# Nanobody design against a Terrabacteria group enoyl-CoA hydratase

The target, enoyl-CoA hydratase: MDLTALTCCTWHMDGDVGVLTLNRPERLNAIANTDIDELDRVLAYAGKEPSVRAVVITGAGRGFCSGADVKEWAAKADAAEESWAVKMHRTIARLYWLPKPVIAAVNGVAAGSGFDIALTADMRFASTAARFGQVYTQRGICPDAGGSYLLPRIVGETRAAELIYTGRIIDADEALRIGVVSDVVPPEELMDRALEQARIFAAGPTVAIGEAKRNIRAGHTLGIEEALRNEHRGALLCVHTEDKAEGLAAAIEKRRPVFVGR

The starting nanobody, numbered sequentially along the chain: QVQLQESGGGSVQAGGSLRLSCVASGSIKRILMMDWYRQAPGKQRELVAGITDKGIISYGDFVKGRFTISRDNAKNTVYLQMDSLKPEDTAVYYCAALIITGGNYLDLYWGHGTQVTVSS

A model of the two together, with the target as the first chain:
Amino acid sequence: MDLTALTCCTWHMDGDVGVLTLNRPERLNAIANTDIDELDRVLAYAGKEPSVRAVVITGAGRGFCSGADVKEWAAKADAAEESWAVKMHRTIARLYWLPKPVIAAVNGVAAGSGFDIALTADMRFASTAARFGQVYTQRGICPDAGGSYLLPRIVGETRAAELIYTGRIIDADEALRIGVVSDVVPPEELMDRALEQARIFAAGPTVAIGEAKRNIRAGHTLGIEEALRNEHRGALLCVHTEDKAEGLAAAIEKRRPVFVGR
Amino acid sequence: QVQLQESGGGSVQAGGSLRLSCVASGSIKRILMMDWYRQAPGKQRELVAGITDKGIISYGDFVKGRFTISRDNAKNTVYLQMDSLKPEDTAVYYCAALIITGGNYLDLYWGHGTQVTVSS
């Protein structure tokens, strides 16, 4: 994957943190069918690359992501290519299961599947300019990128129903109040806030954090006994890591551990 | 059928001033954000200034201090006061707005652009 040849997004490293920037700002970072292929390849790379220990996702310009690029979609005549929805479902699942912490830095409007991308991240911070909307019903459709699964688990079923059924746009203050985001900052401070948190995660034991994420996510659909079996499986995967050995050594020696993510 | 119409462009000598206007018309429920962009030949379109419905203002780094954006919500109009103009400000200036239509669609709309030419 040539990460310098991307067209719809950019990727760069800030230490051990990978920064994915959606980069069609003139379209408020709307996602065309072919853009999904690029996003999926970047996320696959981020999941496998050992030097990537946390990921921040943000948008260039005035928006985070306005959702599907319906103008490009409507102009498409080639029925042989996978549909936007099939590609997006695979990409959302990859992001959801990415074995590294993901922070969404919501710099502006996050609408439709753009909101769902933000909801799929493990954490969200917002600029004061951020806006959020499950705008699907405005077009006569239901959420199709994870929103009806993710939003109720974050804000509760009643609030999610009201937001999804109305499609109304909420501002950053309401998003904070109902738990969509963890903090709201001025636009010029957003990336510093997101990177501060991402660096904390990136300094941690990446394998252990990835297993914890997987267990949290899988636990949503499991009983307690199966969830405990998953925790045991995760612990067994951690036992042979360098970070496990370092964590134990540091505890015995009464010093701070230095984790390397393997 | 939302439309954005820019006006106020033209030719001016360096050091001069222009005031651009952009009026949004059609079936509009709410305008969340109105922005000015510019594009010189062979260059990428870049943000000049933007203002949200809550009055949060952003400026591109290259124009901060020389330009002032303002908004008249009753008229669905955004203004860009451009002072101390330089030849490098020569570009087509576009209005863009994030709008909820009367039919409850959220979309980004663009105007056709207005030419600004600054001569030495």

All structures and binding effects described here are predicted, and none has been measured.

## CDR2 and the target's T128 and R131

The first mutant combines I56F in CDR2 with Y105D in CDR3, and scores far below the starting design, which remains the parent sequence. Originally, I56 packs on the target's T128, and Y105 on its Q138 and R139. The mutant has no reliable pose, so either the bulk at 56 or the lost ring at 105 could be responsible.

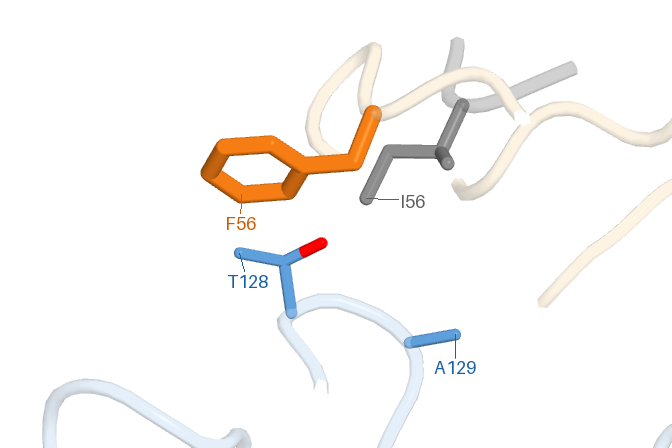
I56F beside the target's T128 and A129, with the old side chain gray, the new one orange and target residues blue. Dashes in these pictures mark polar contacts in a single prediction; the discussion ignores those that don't recur across predictions.

D53W, in CDR2, is expected to be a much weaker binder. D53 forms a salt bridge with the target's R131, which a large, neutral tryptophan cannot reproduce. That loss may be why the model cannot place the mutant with confidence.

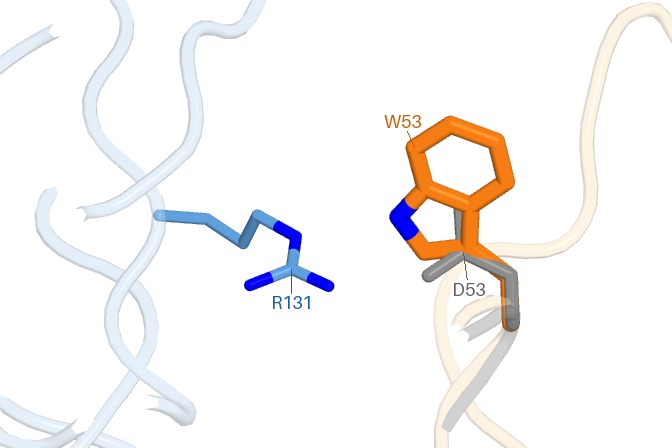
D53W, laid onto the parent's pose, near the target's R131.

With I56W alone, the nanobody scores below the parent sequence. Isoleucine rests against the target's T128, whereas tryptophan leaves the pose uncertain. Taken with I56F, this suggests that the site suits a compact side chain better than an aromatic one.

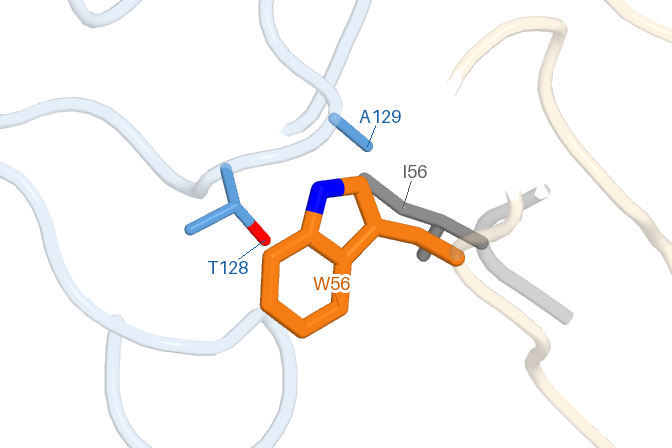
I56W with the target's T128 and A129.

## Around the target's R62 and the CDR3 contacts

Pairing S58R in CDR2 with L106V in CDR3 gives a mutant that is inferior by the score. S58 hydrogen-bonds to the target's R62, while arginine puts a like charge beside it. L106 packs on the target's V135 and makes a backbone hydrogen bond to Q138; valine packs on V109 instead.

The pose also shifts. The binder's N104 trades its bond to Q138 for contacts with the target's G167 and I169, and the binder's L47 and L98 lose their packing on R62 and V109, respectively. Charge repulsion is a plausible cause, but both replacements may contribute.

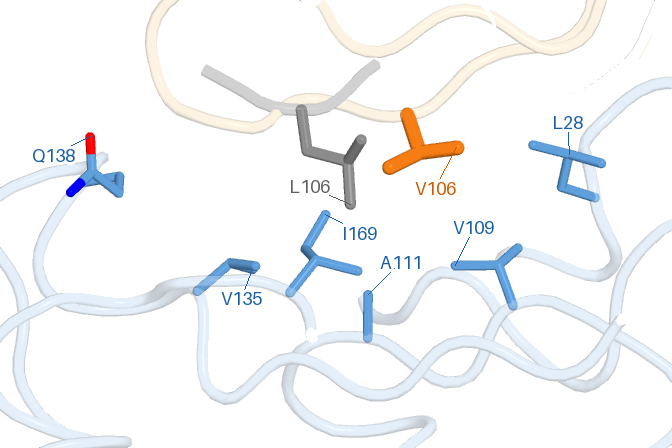
L106V among the target's L28, V109, A111, V135, Q138 and I169.

The mutant carrying G50N in CDR2 and L108F in CDR3 scores far below the parent sequence. G50 only grazes the target's R62, and L108 packs on its R27 and L28. Both replacements add bulk, and without a dependable pose their effects cannot be separated.

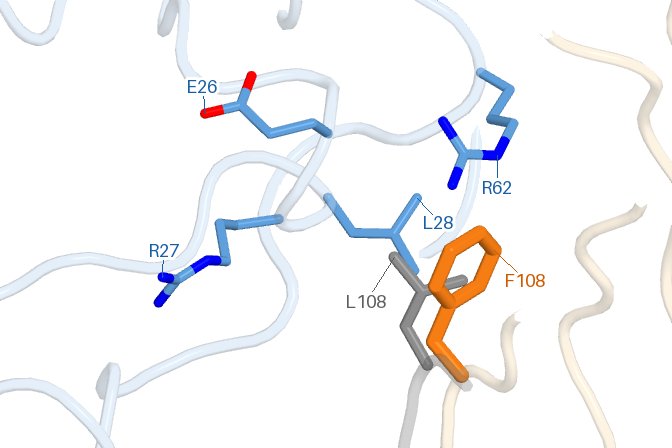
L108F with the target's E26, R27, L28 and R62.

S58Q together with N104G, in CDR3, is expected to give a stronger binder, and this mutant becomes the parent sequence. Glutamine keeps serine's hydrogen bond to the target's R62 and, being longer, also packs against it. Position 104 bonds to the target's Q138 through its backbone, which glycine still does. The added packing may explain the gain, though neither replacement is tested alone.

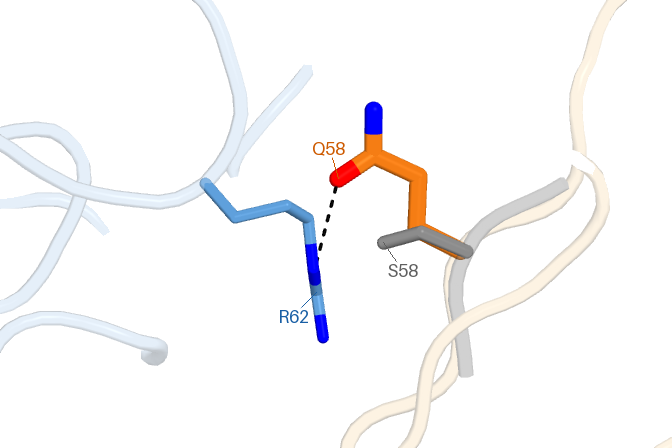
S58Q beside the target's R62.

G50A, by itself, is greatly inferior by the score. Glycine lies just within reach of the target's R62, and one extra methyl group leaves no convincing pose. Position 50 probably lacks room for a side chain or needs glycine's backbone freedom, which would also fit the G50N mutant.

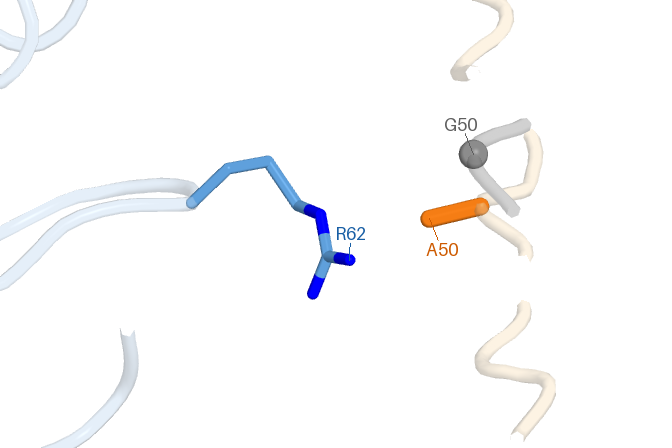
G50A near the target's R62.

The CDR1 replacement M33Q scores above the parent sequence and is carried forward. Methionine packs on the target's L28 and R62; glutamine gives that up for a hydrogen bond to the backbone of R62. A polar partner for this stretch of backbone appears to be worth more than nonpolar contact.

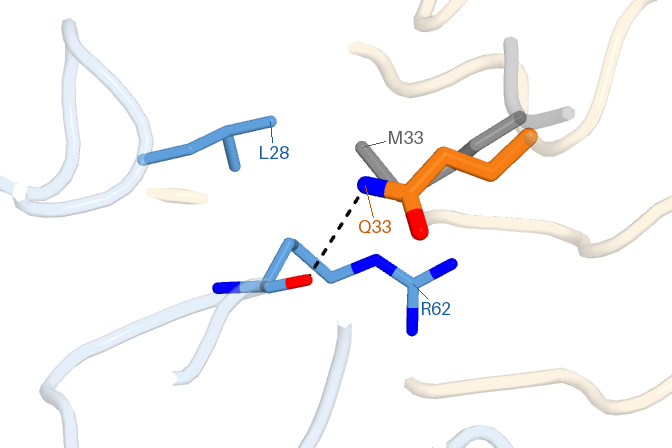
M33Q with the target's L28 and R62.

K54G in CDR2, combined with L108F, scores about level with the parent sequence and is not kept. Glycine loses lysine's salt bridges to the target's D171 and D173 and only brushes R131. F108 packs on the target's E26 and L28 rather than R27 and L28, while the binder's Q58 gains packing on R62 and P187. The bridges may be dispensable, or the gains may offset them. Since phenylalanine can fit at 108, G50N looks the likelier problem in the earlier pair.

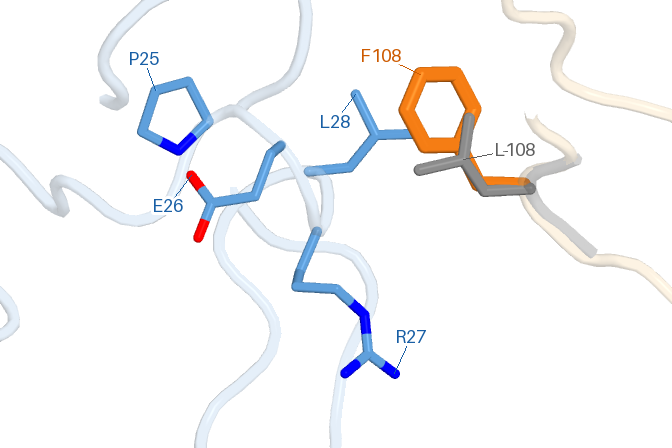
L108F with the target's P25, E26, R27 and L28.

## CDR1 and CDR2 facing the target's R62

D35Q, in CDR1, is expected to be a far weaker binder. D35 both packs on the target's R62 and forms a salt bridge with it. Glutamine is polar but uncharged, and the mutant has no well-defined pose, suggesting that the charge matters.

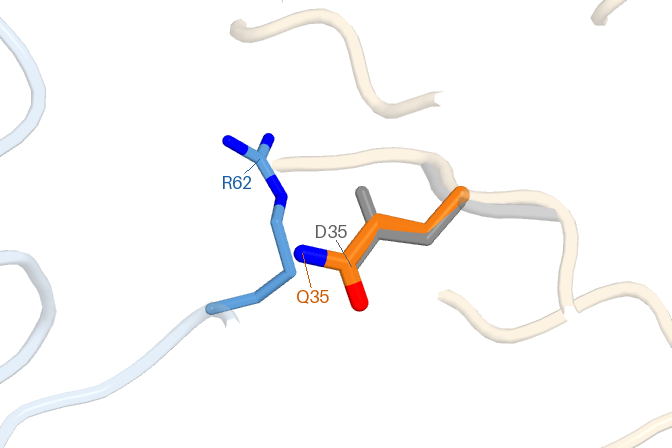
D35Q, laid onto the parent's pose, near the target's R62.

The CDR3 pair Y105R and L106I scores below the parent sequence. Tyrosine packs on the target's Q138, but arginine makes only glancing contact with Q138 and the like-charged R139. I106 packs on the target's V135 and I169, which leucine merely skims in this parent. Elsewhere, the binder's Q33 loses its bond to R62. The losses seem to outweigh the new packing, though neither replacement can be singled out.

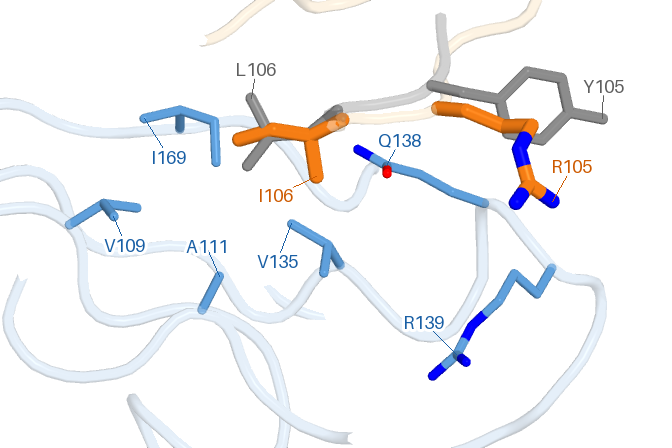
Y105R and L106I with the target's V109, A111, V135, Q138, R139 and I169.

T52R, in CDR2, is far inferior by the score. Arginine keeps threonine's packing on the target's A129 and adds a hydrogen bond to the backbone of R62, but brings positive charge close to that residue. Meanwhile, the binder's Q33, K54 and I56 lose their contacts with R62, D173 and P187, respectively. Repulsion and crowding probably cost more than the new bond returns.

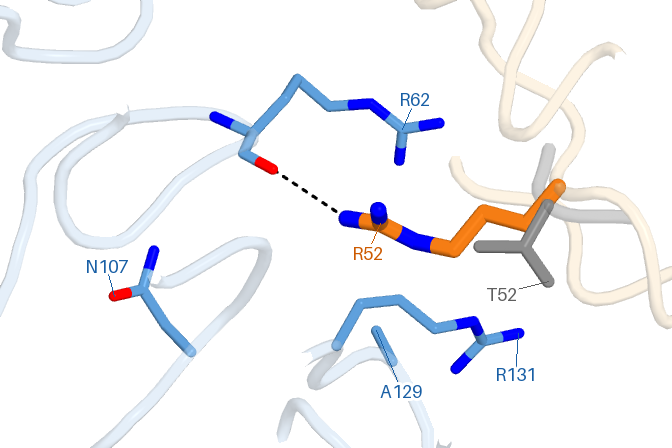
T52R among the target's R62, N107, A129 and R131.

The D35L mutant scores far below the parent sequence. Leucine resembles aspartate in shape but cannot form its salt bridge with the target's R62, and the pose is unresolved. With polar and nonpolar substitutes faring alike, negative charge is the likely requirement here.

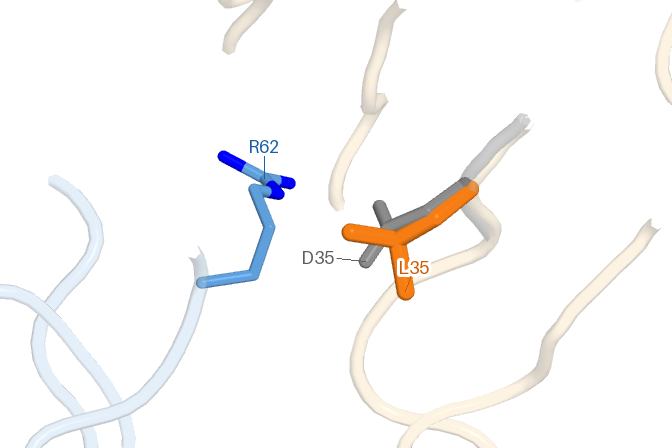
D35L, laid onto the parent's pose, near the target's R62.

## CDR3 and the target's Q138 and R139

On its own, L106V is expected to be a weaker binder. Leucine lightly touches the target's V109, A111, V135, Q138, R139 and I169, and the shorter valine no longer reaches the first three. Those light contacts may add up. The binder's K54 also loses its bridge to the target's D173, for no evident local reason.

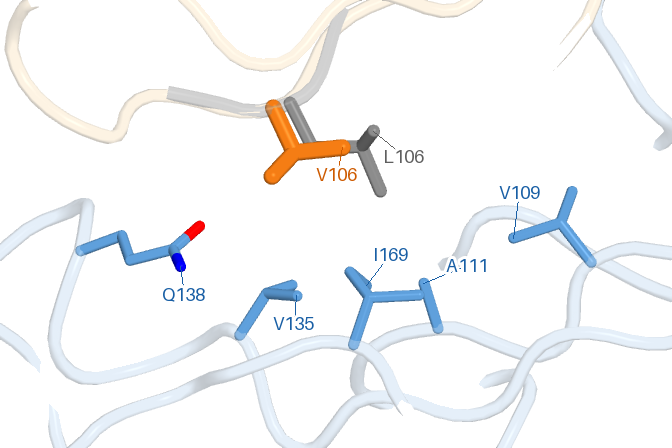
L106V with the target's V109, A111, V135, Q138 and I169.

Combining D53G with L108I yields a mutant much inferior by the score. In the parent sequence, D53 pairs with the target's R131 and L108 packs on its R27 and L28; the mutant cannot be placed reliably. Losing the salt bridge fits the D53W result, although isoleucine's different branching may also matter.

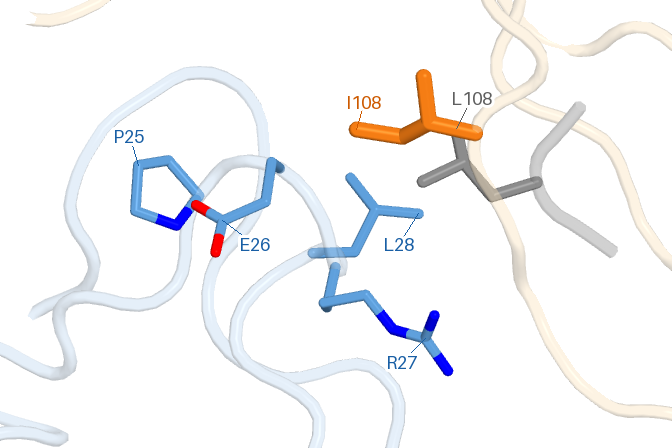
L108I with the target's P25, E26, R27 and L28.

Y105I with D107E, both in CDR3, is superior by the score and is kept. Isoleucine preserves tyrosine's packing on the target's Q138. D107 has no steady contact, whereas glutamate, one carbon longer, forms a salt bridge with the target's R139. That bridge is a plausible source of the gain, but the two replacements are only tested together.

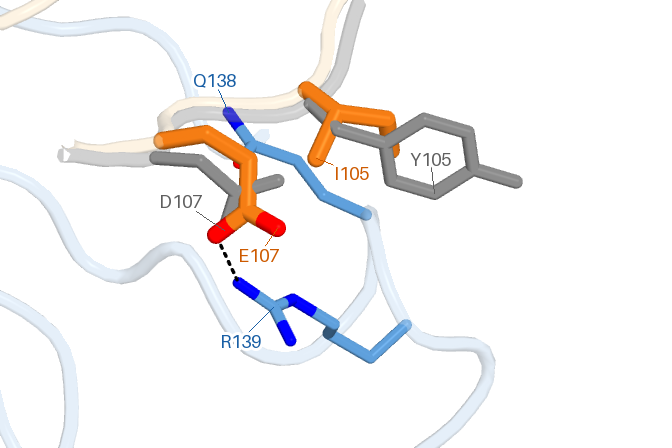
Y105I and D107E beside the target's Q138 and R139.

## The whole interface

This last mutant is the best design overall. It carries M33Q, S58Q, N104G, Y105I and D107E, has a confidently modelled interface, and scores far above the start.

Its sequence: QVQLQESGGGSVQAGGSLRLSCVASGSIKRILQMDWYRQAPGKQRELVAGITDKGIIQYGDFVKGRFTISRDNAKNTVYLQMDSLKPEDTAVYYCAALIITGGGILELYWGHGTQVTVSS

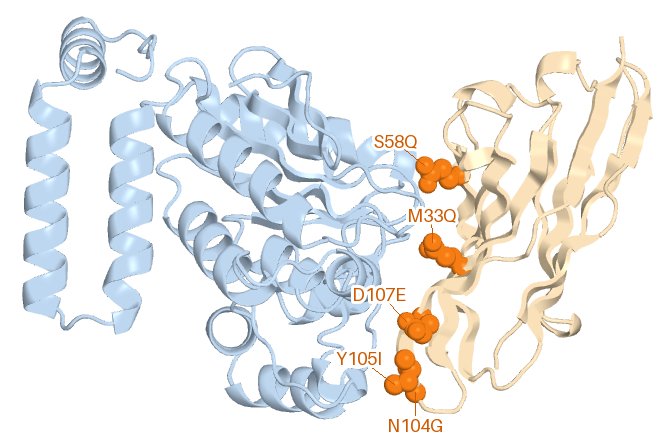
The final complex, with the target pale blue, the binder pale orange and side chains that differ from the start as orange spheres.

The predictions favor acidic partners for three target arginines: the binder's D35 for R62, D53 for R131 and, more tentatively, E107 for R139. Around R62, they also favor glutamines at binder positions 33 and 58 for hydrogen bonding, with glycine left at 50.

Modest side chains suit the packing sites. The binder's T52 and I56 cover the target's T128, A129 and P187, while its L98, L108 and W110 cover E26 to L28 and V109. Binder positions 104 to 106 hold the target's Q138 through backbone bonds and packing, with leucine preferred over valine at 106. The binder's K54 pairs with the target's D171 and D173, but may be negotiable.

The changes to avoid, on these predictions, are removing the acid at 35 or 53, adding a side chain at 50, putting an aromatic ring at 56, and placing positive charge beside the target's R62.